# Mutating an antibody Fv against an S-layer homology domain

The target is an S-layer homology domain-containing protein from *Anaerophilus nitritogenes*.

Target sequence: SGRSATVFDPNGNITREEMATIIGKVLTQKGKEKANVNELERFSDKINIAPWADENVSLCVKEKIINGMPDNTLMPKQNANRAQGAVMLYKLYQSIQ

Starting Fv, numbered sequentially along each chain: VH: QVQLVQSGAEVKKPGSSVKVSCKASGGTDSLDQISWVRQAPGQGLEWMGWIQPSEMMTNYAQKFQGRVIITADESSNTAYMELNSLKSEDTAVYYCAKPSRTYKDPSTGRYFLTYDIWGQGTMVTVSS VL: DIVLTQTPLSLPVSLGDQASISCRSSQSVVLSNGIGLLHWYLQKPGQSPKLLIYKISDRFSGVPDRFSGSGSGTDFTLKISRVEAEDLGVYFCSQRGEGHTLTFGAGTKLELK

Co-folded model of the target and the binder:
């Protein structure tokens, strides 16, 4: 799709679902096929994922960039820290090789 | 069968920092969802935060935001809790705790976490 | 934030007595799917806490059957049918909230009269 980047938070915070959306768009640009939202079925908090993020979060799960917590929660609204962002970008790089 | 072994007692001056280690051994190699909990003398248990190394996530109790840093070194199977700008009120025993891998509720099919594995505790005394 | 309120804070007993400890949460700890996230710990003097009861009423491995947990909604109870010396210590109720935060009651000290 032609959706623009995630909404900018001028106070500097980005959520896990927002970061996953950025990563998912890059994966799609690099030729990865879109994932089915059924990739999210095991996560008990999937209802908390914004509808605009469903597809790209699903793709990040399919590509193992996001794996979730031991209780099968994804925590999509949790703020992502800089270290988490860097690891996700590294995983993205590995996925598109 | 998993054990958590913590570093030894420490005496610190106000304004300094402490870093307590928690080594997991004897079973699973996952440090996911290790929590840090402290107990001031004669008082109850107070959760400080958890770490999820597999997702590079931390979550800190609001009271400790900005002062606590929880990290993990997966190569040594050790988690750390660093508390900065120490005050006398930070005198406490600090515990690490780990949930069992998972529990699944057979009636709902959902998983939940139960903290059943605790370290022996590390006494940190903050005094001049 | 969920607040867990325990009563009593101190419970003097004689060995062999029945003991009952209450934990009240400021909001429900039972998820819409029926999972109760209310747990009980015992901390004996000089020791780290040990899990006693999880999911409101399930005894953890090795816990004697004289311990029982019950409750629903916001009100929960731990009972000890016949107190033994090894049961002395501080009992904490606990729950896991939003963001996987961990909350404890203030504790109930079970002690000899």

All structures and binding effects here are model predictions, so experiments might show something different.

## 1. VH M57I

VH M57, in CDR-H2, packs against target R16, M75 and Q78. Isoleucine swaps its flexible chain for a shorter, branched one.

Predicted binding with M57I holds, so the starting design remains the baseline. I57 keeps R16 and trades M75 and Q78 for Q84, while the backbone of VH T58 gains a hydrogen bond to target Q78. VH E55 and L113 lose some packing. The gains and losses probably cancel.

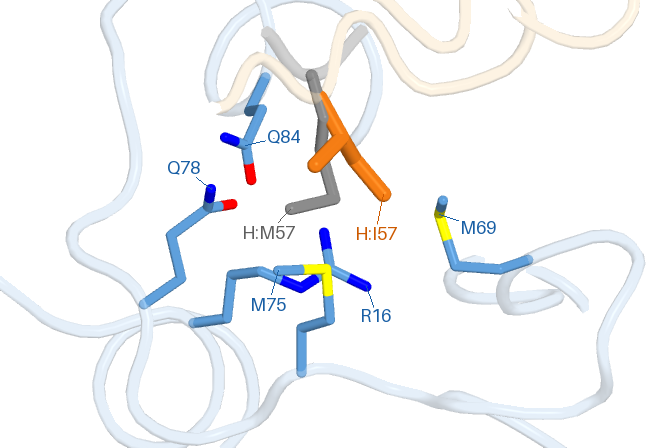
VH M57I with target R16, M69, M75, Q78 and Q84, showing the old side chain in gray, the new one in orange and target residues in blue. Each close-up shows one of several predicted models, with close polar atoms joined by dashes; the text follows the consensus of the predictions, so the two can differ.

## 2. VH N59W

VH N59, also in CDR-H2, only grazes target Q78. Tryptophan puts a much larger, aromatic side chain there.

With N59W in place, the Fv is expected to bind about as well as before, and the baseline stays. W59 packs on target M75 and Q78, but the pose shifts. VH E55 and M56 find new contacts, while VH W50, Q52 and M56 give up packing on target M75, M69 and A83, respectively. The ring seems to rearrange the interface without a net benefit.

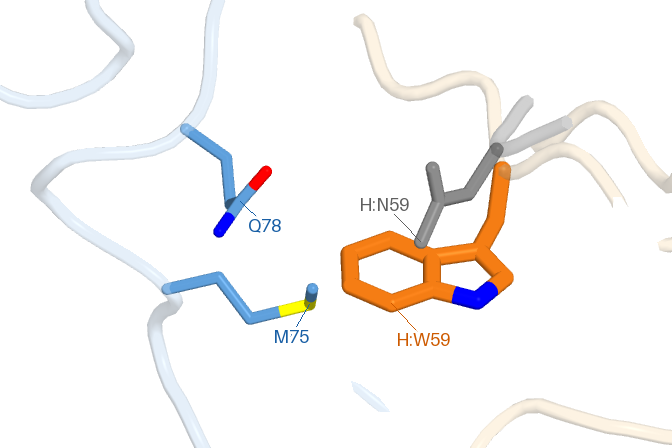
VH N59W beside target M75 and Q78.

## 3. VH F112S

VH F112 sits in CDR-H3 and makes only marginal contact with target D71. Serine replaces its ring with a small polar group.

Predicted affinity with F112S falls far below the baseline, and the mutation is dropped. No reliable pose emerges, so there are no new contacts to inspect. One possibility is that the ring supports the shape of CDR-H3, whose VH Y111 and L113 both lie against the target.

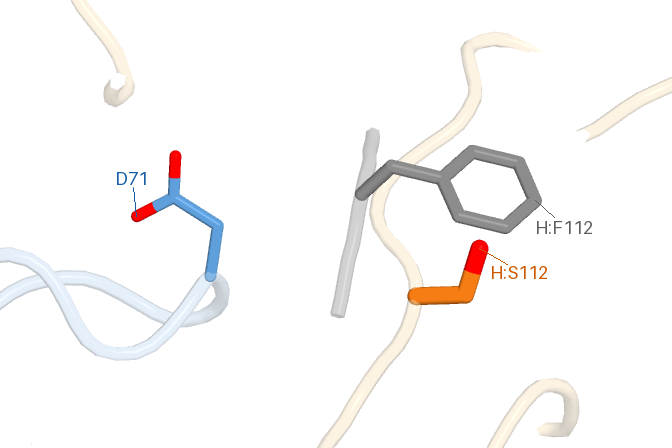
VH F112S near target D71.

## 4. VH R101Y

VH R101, another CDR-H3 residue, has no consistent contact with the target. Tyrosine removes its positive charge and adds a ring.

Modelled binding with R101Y worsens sharply, leaving the baseline unchanged. The Fv cannot be placed on the target with confidence. Direct contacts don't explain the loss, though the arginine may help organize the loop that presents VH T102 to target P70.

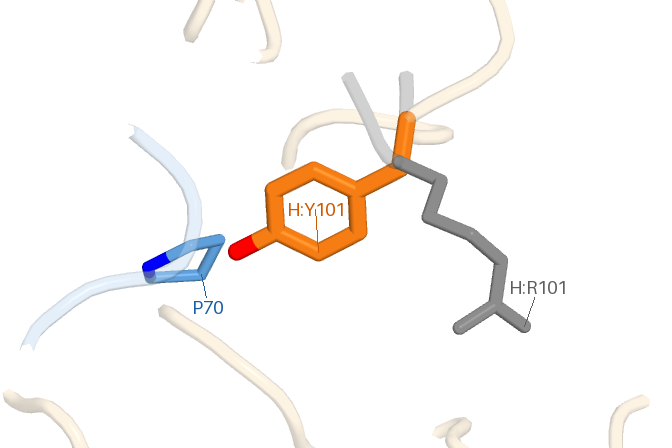
VH R101Y near target P70.

## 5. VH F112Y

This variant returns to VH F112, which just brushes target D71. Tyrosine keeps the ring and adds a hydroxyl.

With F112Y, the Fv is predicted to bind far worse, so phenylalanine stays. Again, the pose is uncertain. Since serine and tyrosine both fare badly, aromatic bulk alone is apparently not enough. The loop may need a fully nonpolar side chain here, although neither variant shows why.

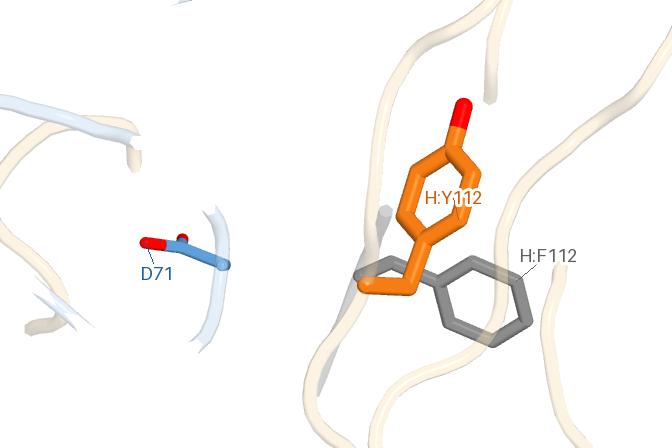
VH F112Y near target D71.

## 6. VH N59I

VH N59, at the fringe of target Q78, now becomes isoleucine, which is hydrophobic and much smaller than tryptophan.

Computed affinity with N59I stays level with the baseline, and the mutation is not kept. I59 packs on target M75 and Q78, as W59 does, while VH L113 loses its contact with target D71. Two quite different side chains reach the same patch to no advantage, suggesting that extra packing from this position is worth little.

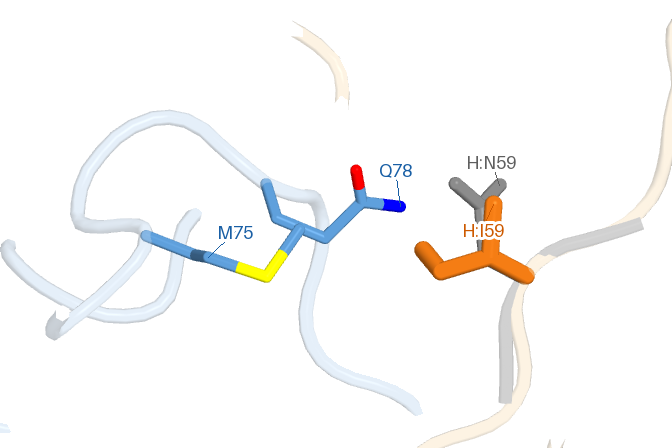
VH N59I beside target M75 and Q78.

## 7. VH T58D

VH T58, in CDR-H2, lightly touches target Q78 and N81. Aspartate introduces a negative charge beside these two amides.

Predicted binding with T58D is essentially unchanged, and the baseline stands. D58 makes the same faint contacts. A carboxylate can accept hydrogen bonds from amides, but this one gains no steady partner and probably remains largely in solvent.

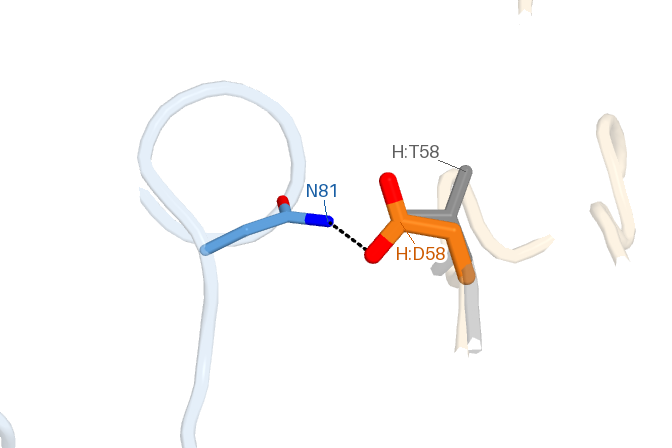
VH T58D beside target N81.

## 8. VL H100Y

VL H100, in CDR-L3, packs on target M69 and M75 and hydrogen-bonds to D71. Tyrosine offers a larger ring and a polar tip with longer reach.

With H100Y in place, the Fv is expected to bind better, and this variant becomes the baseline. Y100 keeps the histidine's contacts, adds packing on target D71 and forms a hydrogen bond to T73. Elsewhere, the VH S54 backbone bonds to target K91 and VH T102 packs on D71, while VH Y111 loses N72.

Tyrosine likely suits this target loop because it serves both of its chemistries, with a ring for the methionines and a hydroxyl for the polar residues between them.

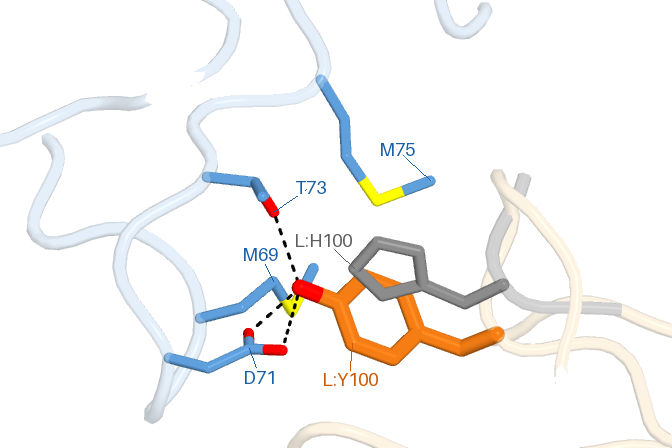
VL H100Y with target M69, D71, T73 and M75.

## 9. VL G99Y

Next door in CDR-L3, VL G99 is barely in contact with target M75. Tyrosine adds a large side chain where there was none.

Predicted affinity with G99Y drops below the baseline, so glycine stays. Y99 does pack on target M75, but VH S54 loses its backbone hydrogen bond to K91 and VH M57 loses Q84. The ring may nudge CDR-H2 away from those helical residues, or CDR-L3 may need glycine's backbone freedom.

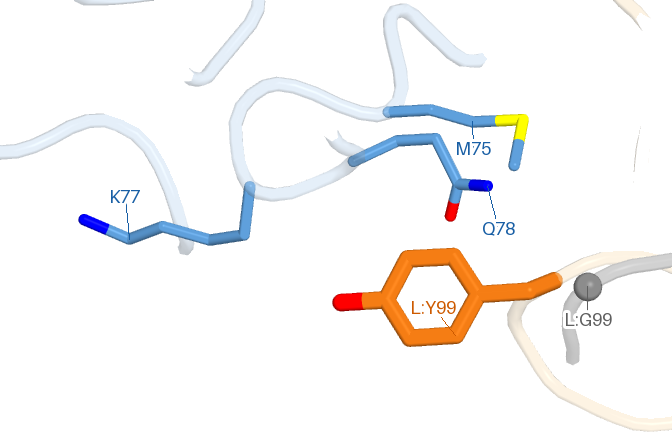
VL G99Y with target M75, K77 and Q78.

## 10. VH Q33L

VH Q33, in CDR-H1, packs on target P70 in the current baseline. Leucine replaces its polar amide with a branched hydrocarbon.

Modelled binding with Q33L improves, and the mutation joins VL H100Y in the baseline. L33 packs on target M69 instead of P70. Both are nonpolar, so leucine is plausibly the better match for this patch, covering it without the cost of stripping water from an amide.

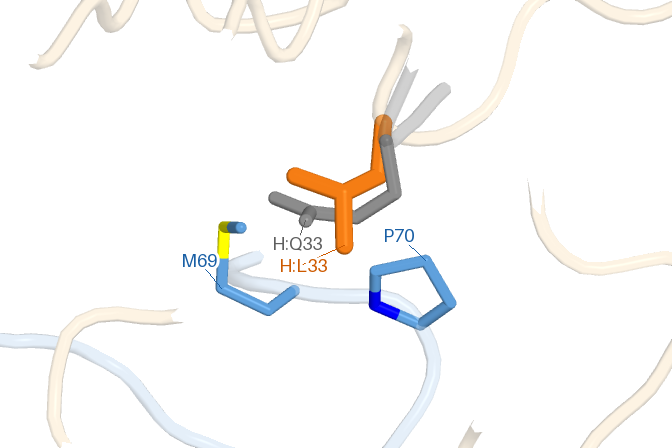
VH Q33L beside target M69 and P70.

## 11. VL R96Y

In this baseline, VL R96 of CDR-L3 forms a salt bridge with target D71. Tyrosine is also large and can donate a hydrogen bond, but it is neutral.

With R96Y, the Fv is predicted to bind much worse, and the mutation is discarded. Y96 makes no steady target contact. VH D32 loses target P70, and the backbones of VH M56 and T58 lose hydrogen bonds to N81 and Q78, although M56 gains packing on Q84. Losing the charge pair is the likeliest cause, with effects that spread into VH.

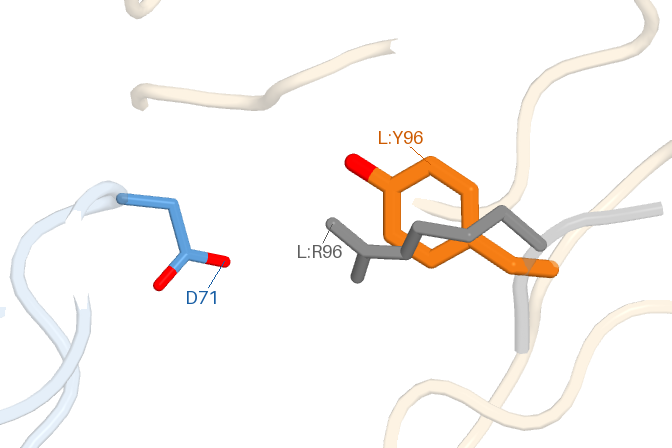
VL R96Y near target D71.

## 12. VL R96G

The same arginine, paired with target D71, now becomes glycine, which removes the side chain altogether.

Computed affinity with R96G is far below the baseline, so arginine stays. G96 has no lasting contact with the target, and VH D32 again loses P70. A bulky replacement and a minimal one both cost heavily, which points to the missing salt bridge more than to crowding.

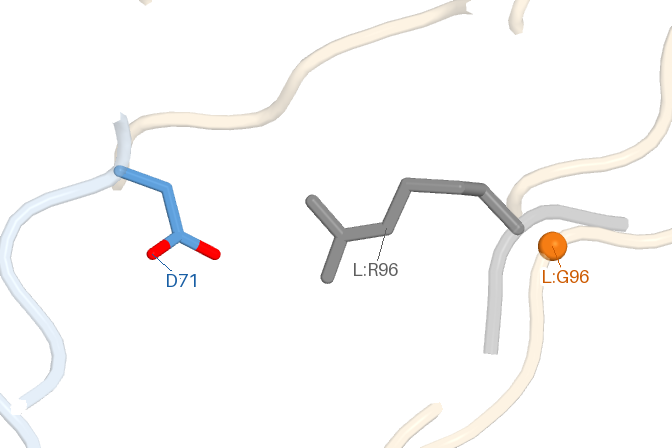
VL R96G near target D71.

## 13. VH I34V

VH I34, in CDR-H1, makes no steady contact with the target. Valine shortens it by one carbon.

Predicted binding with I34V improves, and the mutation is carried into the baseline. V34 doesn't engage the target either. However, VH Q52 gains a hydrogen bond to the backbone of target G68, while VH E55 and M57 lose packing on N67 and Q78. The effect appears indirect: a smaller residue may let CDR-H2 settle differently, though the contacts alone don't establish that.

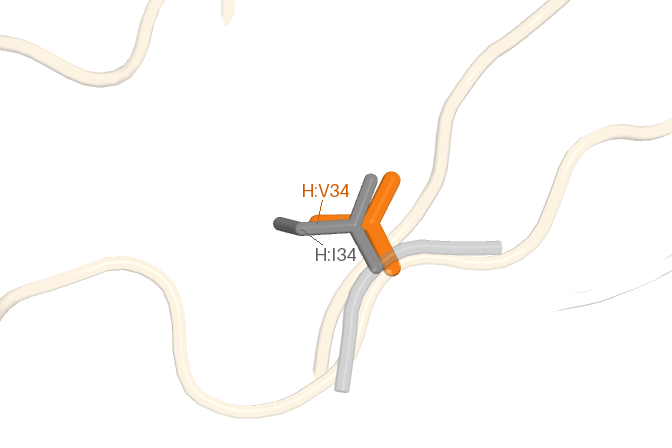
VH I34V, with no target residue close enough to be drawn.

## 14. VH L113G

VH L113, in CDR-H3, packs on target P70 and D71. Glycine removes that surface and makes the backbone more flexible.

With L113G in place, the Fv is expected to bind far worse, and the baseline is kept. G113 has no steady target contact. VH L33 and VL Y100 pick up P70, but VH T102 and Y111 lose D71, and VL Y100 loses its hydrogen bond to it. Leucine probably both covers the target loop and helps hold its neighbors around D71.

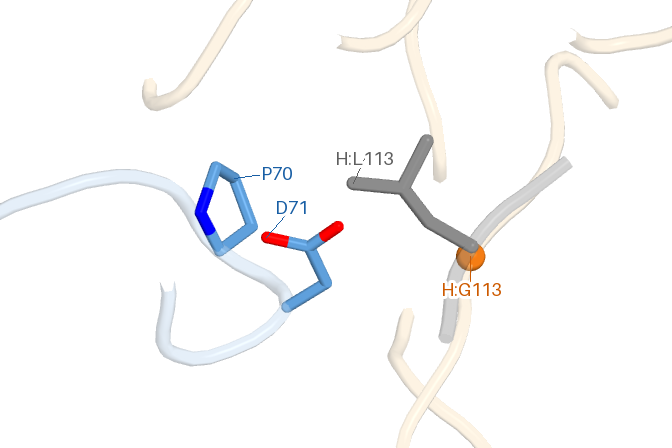
VH L113G near target P70 and D71.

## 15. VH Q52S

VH Q52, in CDR-H2, packs on target M69 and hydrogen-bonds to the G68 backbone. Serine is also polar but considerably shorter.

Predicted affinity with Q52S falls steeply, so glutamine stays. S52 still touches M69 but lacks the hydrogen bond. VH E55, M56 and M57 gain some packing, while VH W50 loses target M69, VH S54 loses K91 and VH E55 loses I66. Serine is probably too short to reach the target backbone, leaving CDR-H2 less well anchored.

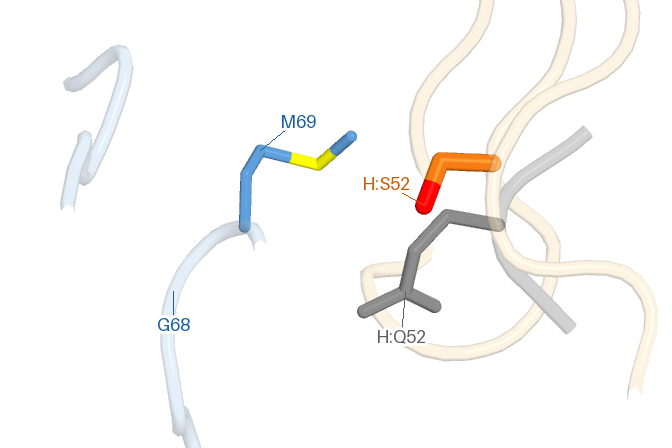
VH Q52S beside target G68 and M69.

## 16. VH M57F

In the current baseline, VH M57 packs on target R16, M69 and Q84. Phenylalanine offers a broader, more rigid surface.

Modelled binding with M57F holds, and the mutation is not adopted. F57 keeps those contacts and adds target M75 and Q78. VH L33 gains P70, but the VH T58 backbone loses its hydrogen bond to Q78. As with isoleucine, the changes seem to balance, suggesting that this position accepts several hydrophobic shapes.

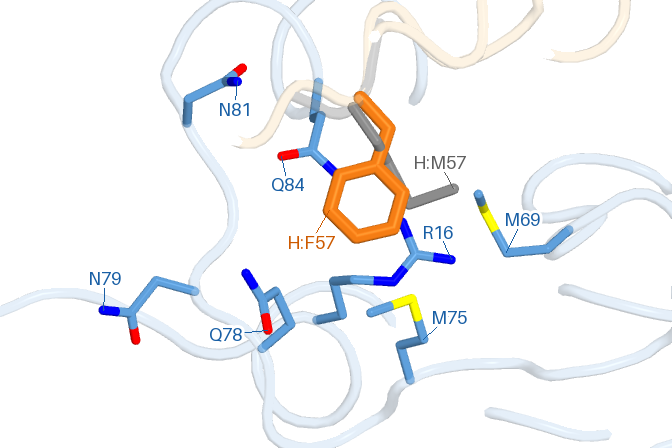
VH M57F with target R16, M69, M75, Q78, N79, N81 and Q84.

## The final design

The best design is variant 13, which combines VL H100Y, VH Q33L and VH I34V. It is predicted to bind far better than the starting Fv, with a confidently modelled interface.

Final sequence: VH: QVQLVQSGAEVKKPGSSVKVSCKASGGTDSLDLVSWVRQAPGQGLEWMGWIQPSEMMTNYAQKFQGRVIITADESSNTAYMELNSLKSEDTAVYYCAKPSRTYKDPSTGRYFLTYDIWGQGTMVTVSS VL: DIVLTQTPLSLPVSLGDQASISCRSSQSVVLSNGIGLLHWYLQKPGQSPKLLIYKISDRFSGVPDRFSGSGSGTDFTLKISRVEAEDLGVYFCSQRGEGYTLTFGAGTKLELK

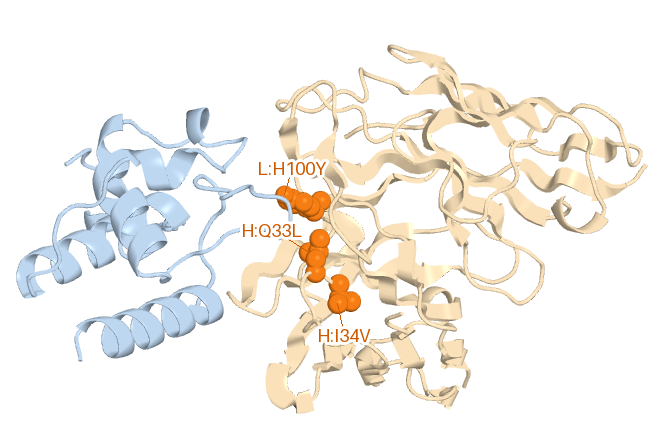
The final complex, with the target in pale blue, the Fv in pale orange and the side chains that differ from the start as orange spheres.

## What this target wants from a binder

The predictions favor a binder built around the target loop from I66 to M75. Its nonpolar residues, M69, P70 and M75, suit hydrophobic and aromatic partners: VH L33, W50 and L113, and VL Y100, which also hydrogen-bonds to target D71 and T73. D71 favors a positive charge, supplied by VL R96, and the G68 backbone favors a polar side chain with the reach of VH Q52.

CDR-H2 extends the interface onto the target's helices. VH E55 forms a salt bridge with R16, VH M56 packs on A83 and V87, and the VH S54 backbone bonds to K91, though none of these positions is mutated here. VH 57, 58 and 59 tolerate the replacements tried without a predicted gain.

Residues with little or no target contact matter too: the predictions favor valine at VH 34 and keeping VH R101 and F112. They argue against removing the charge at VL 96, cutting back VH Q52 or L113, and putting a bulky ring at VL 99.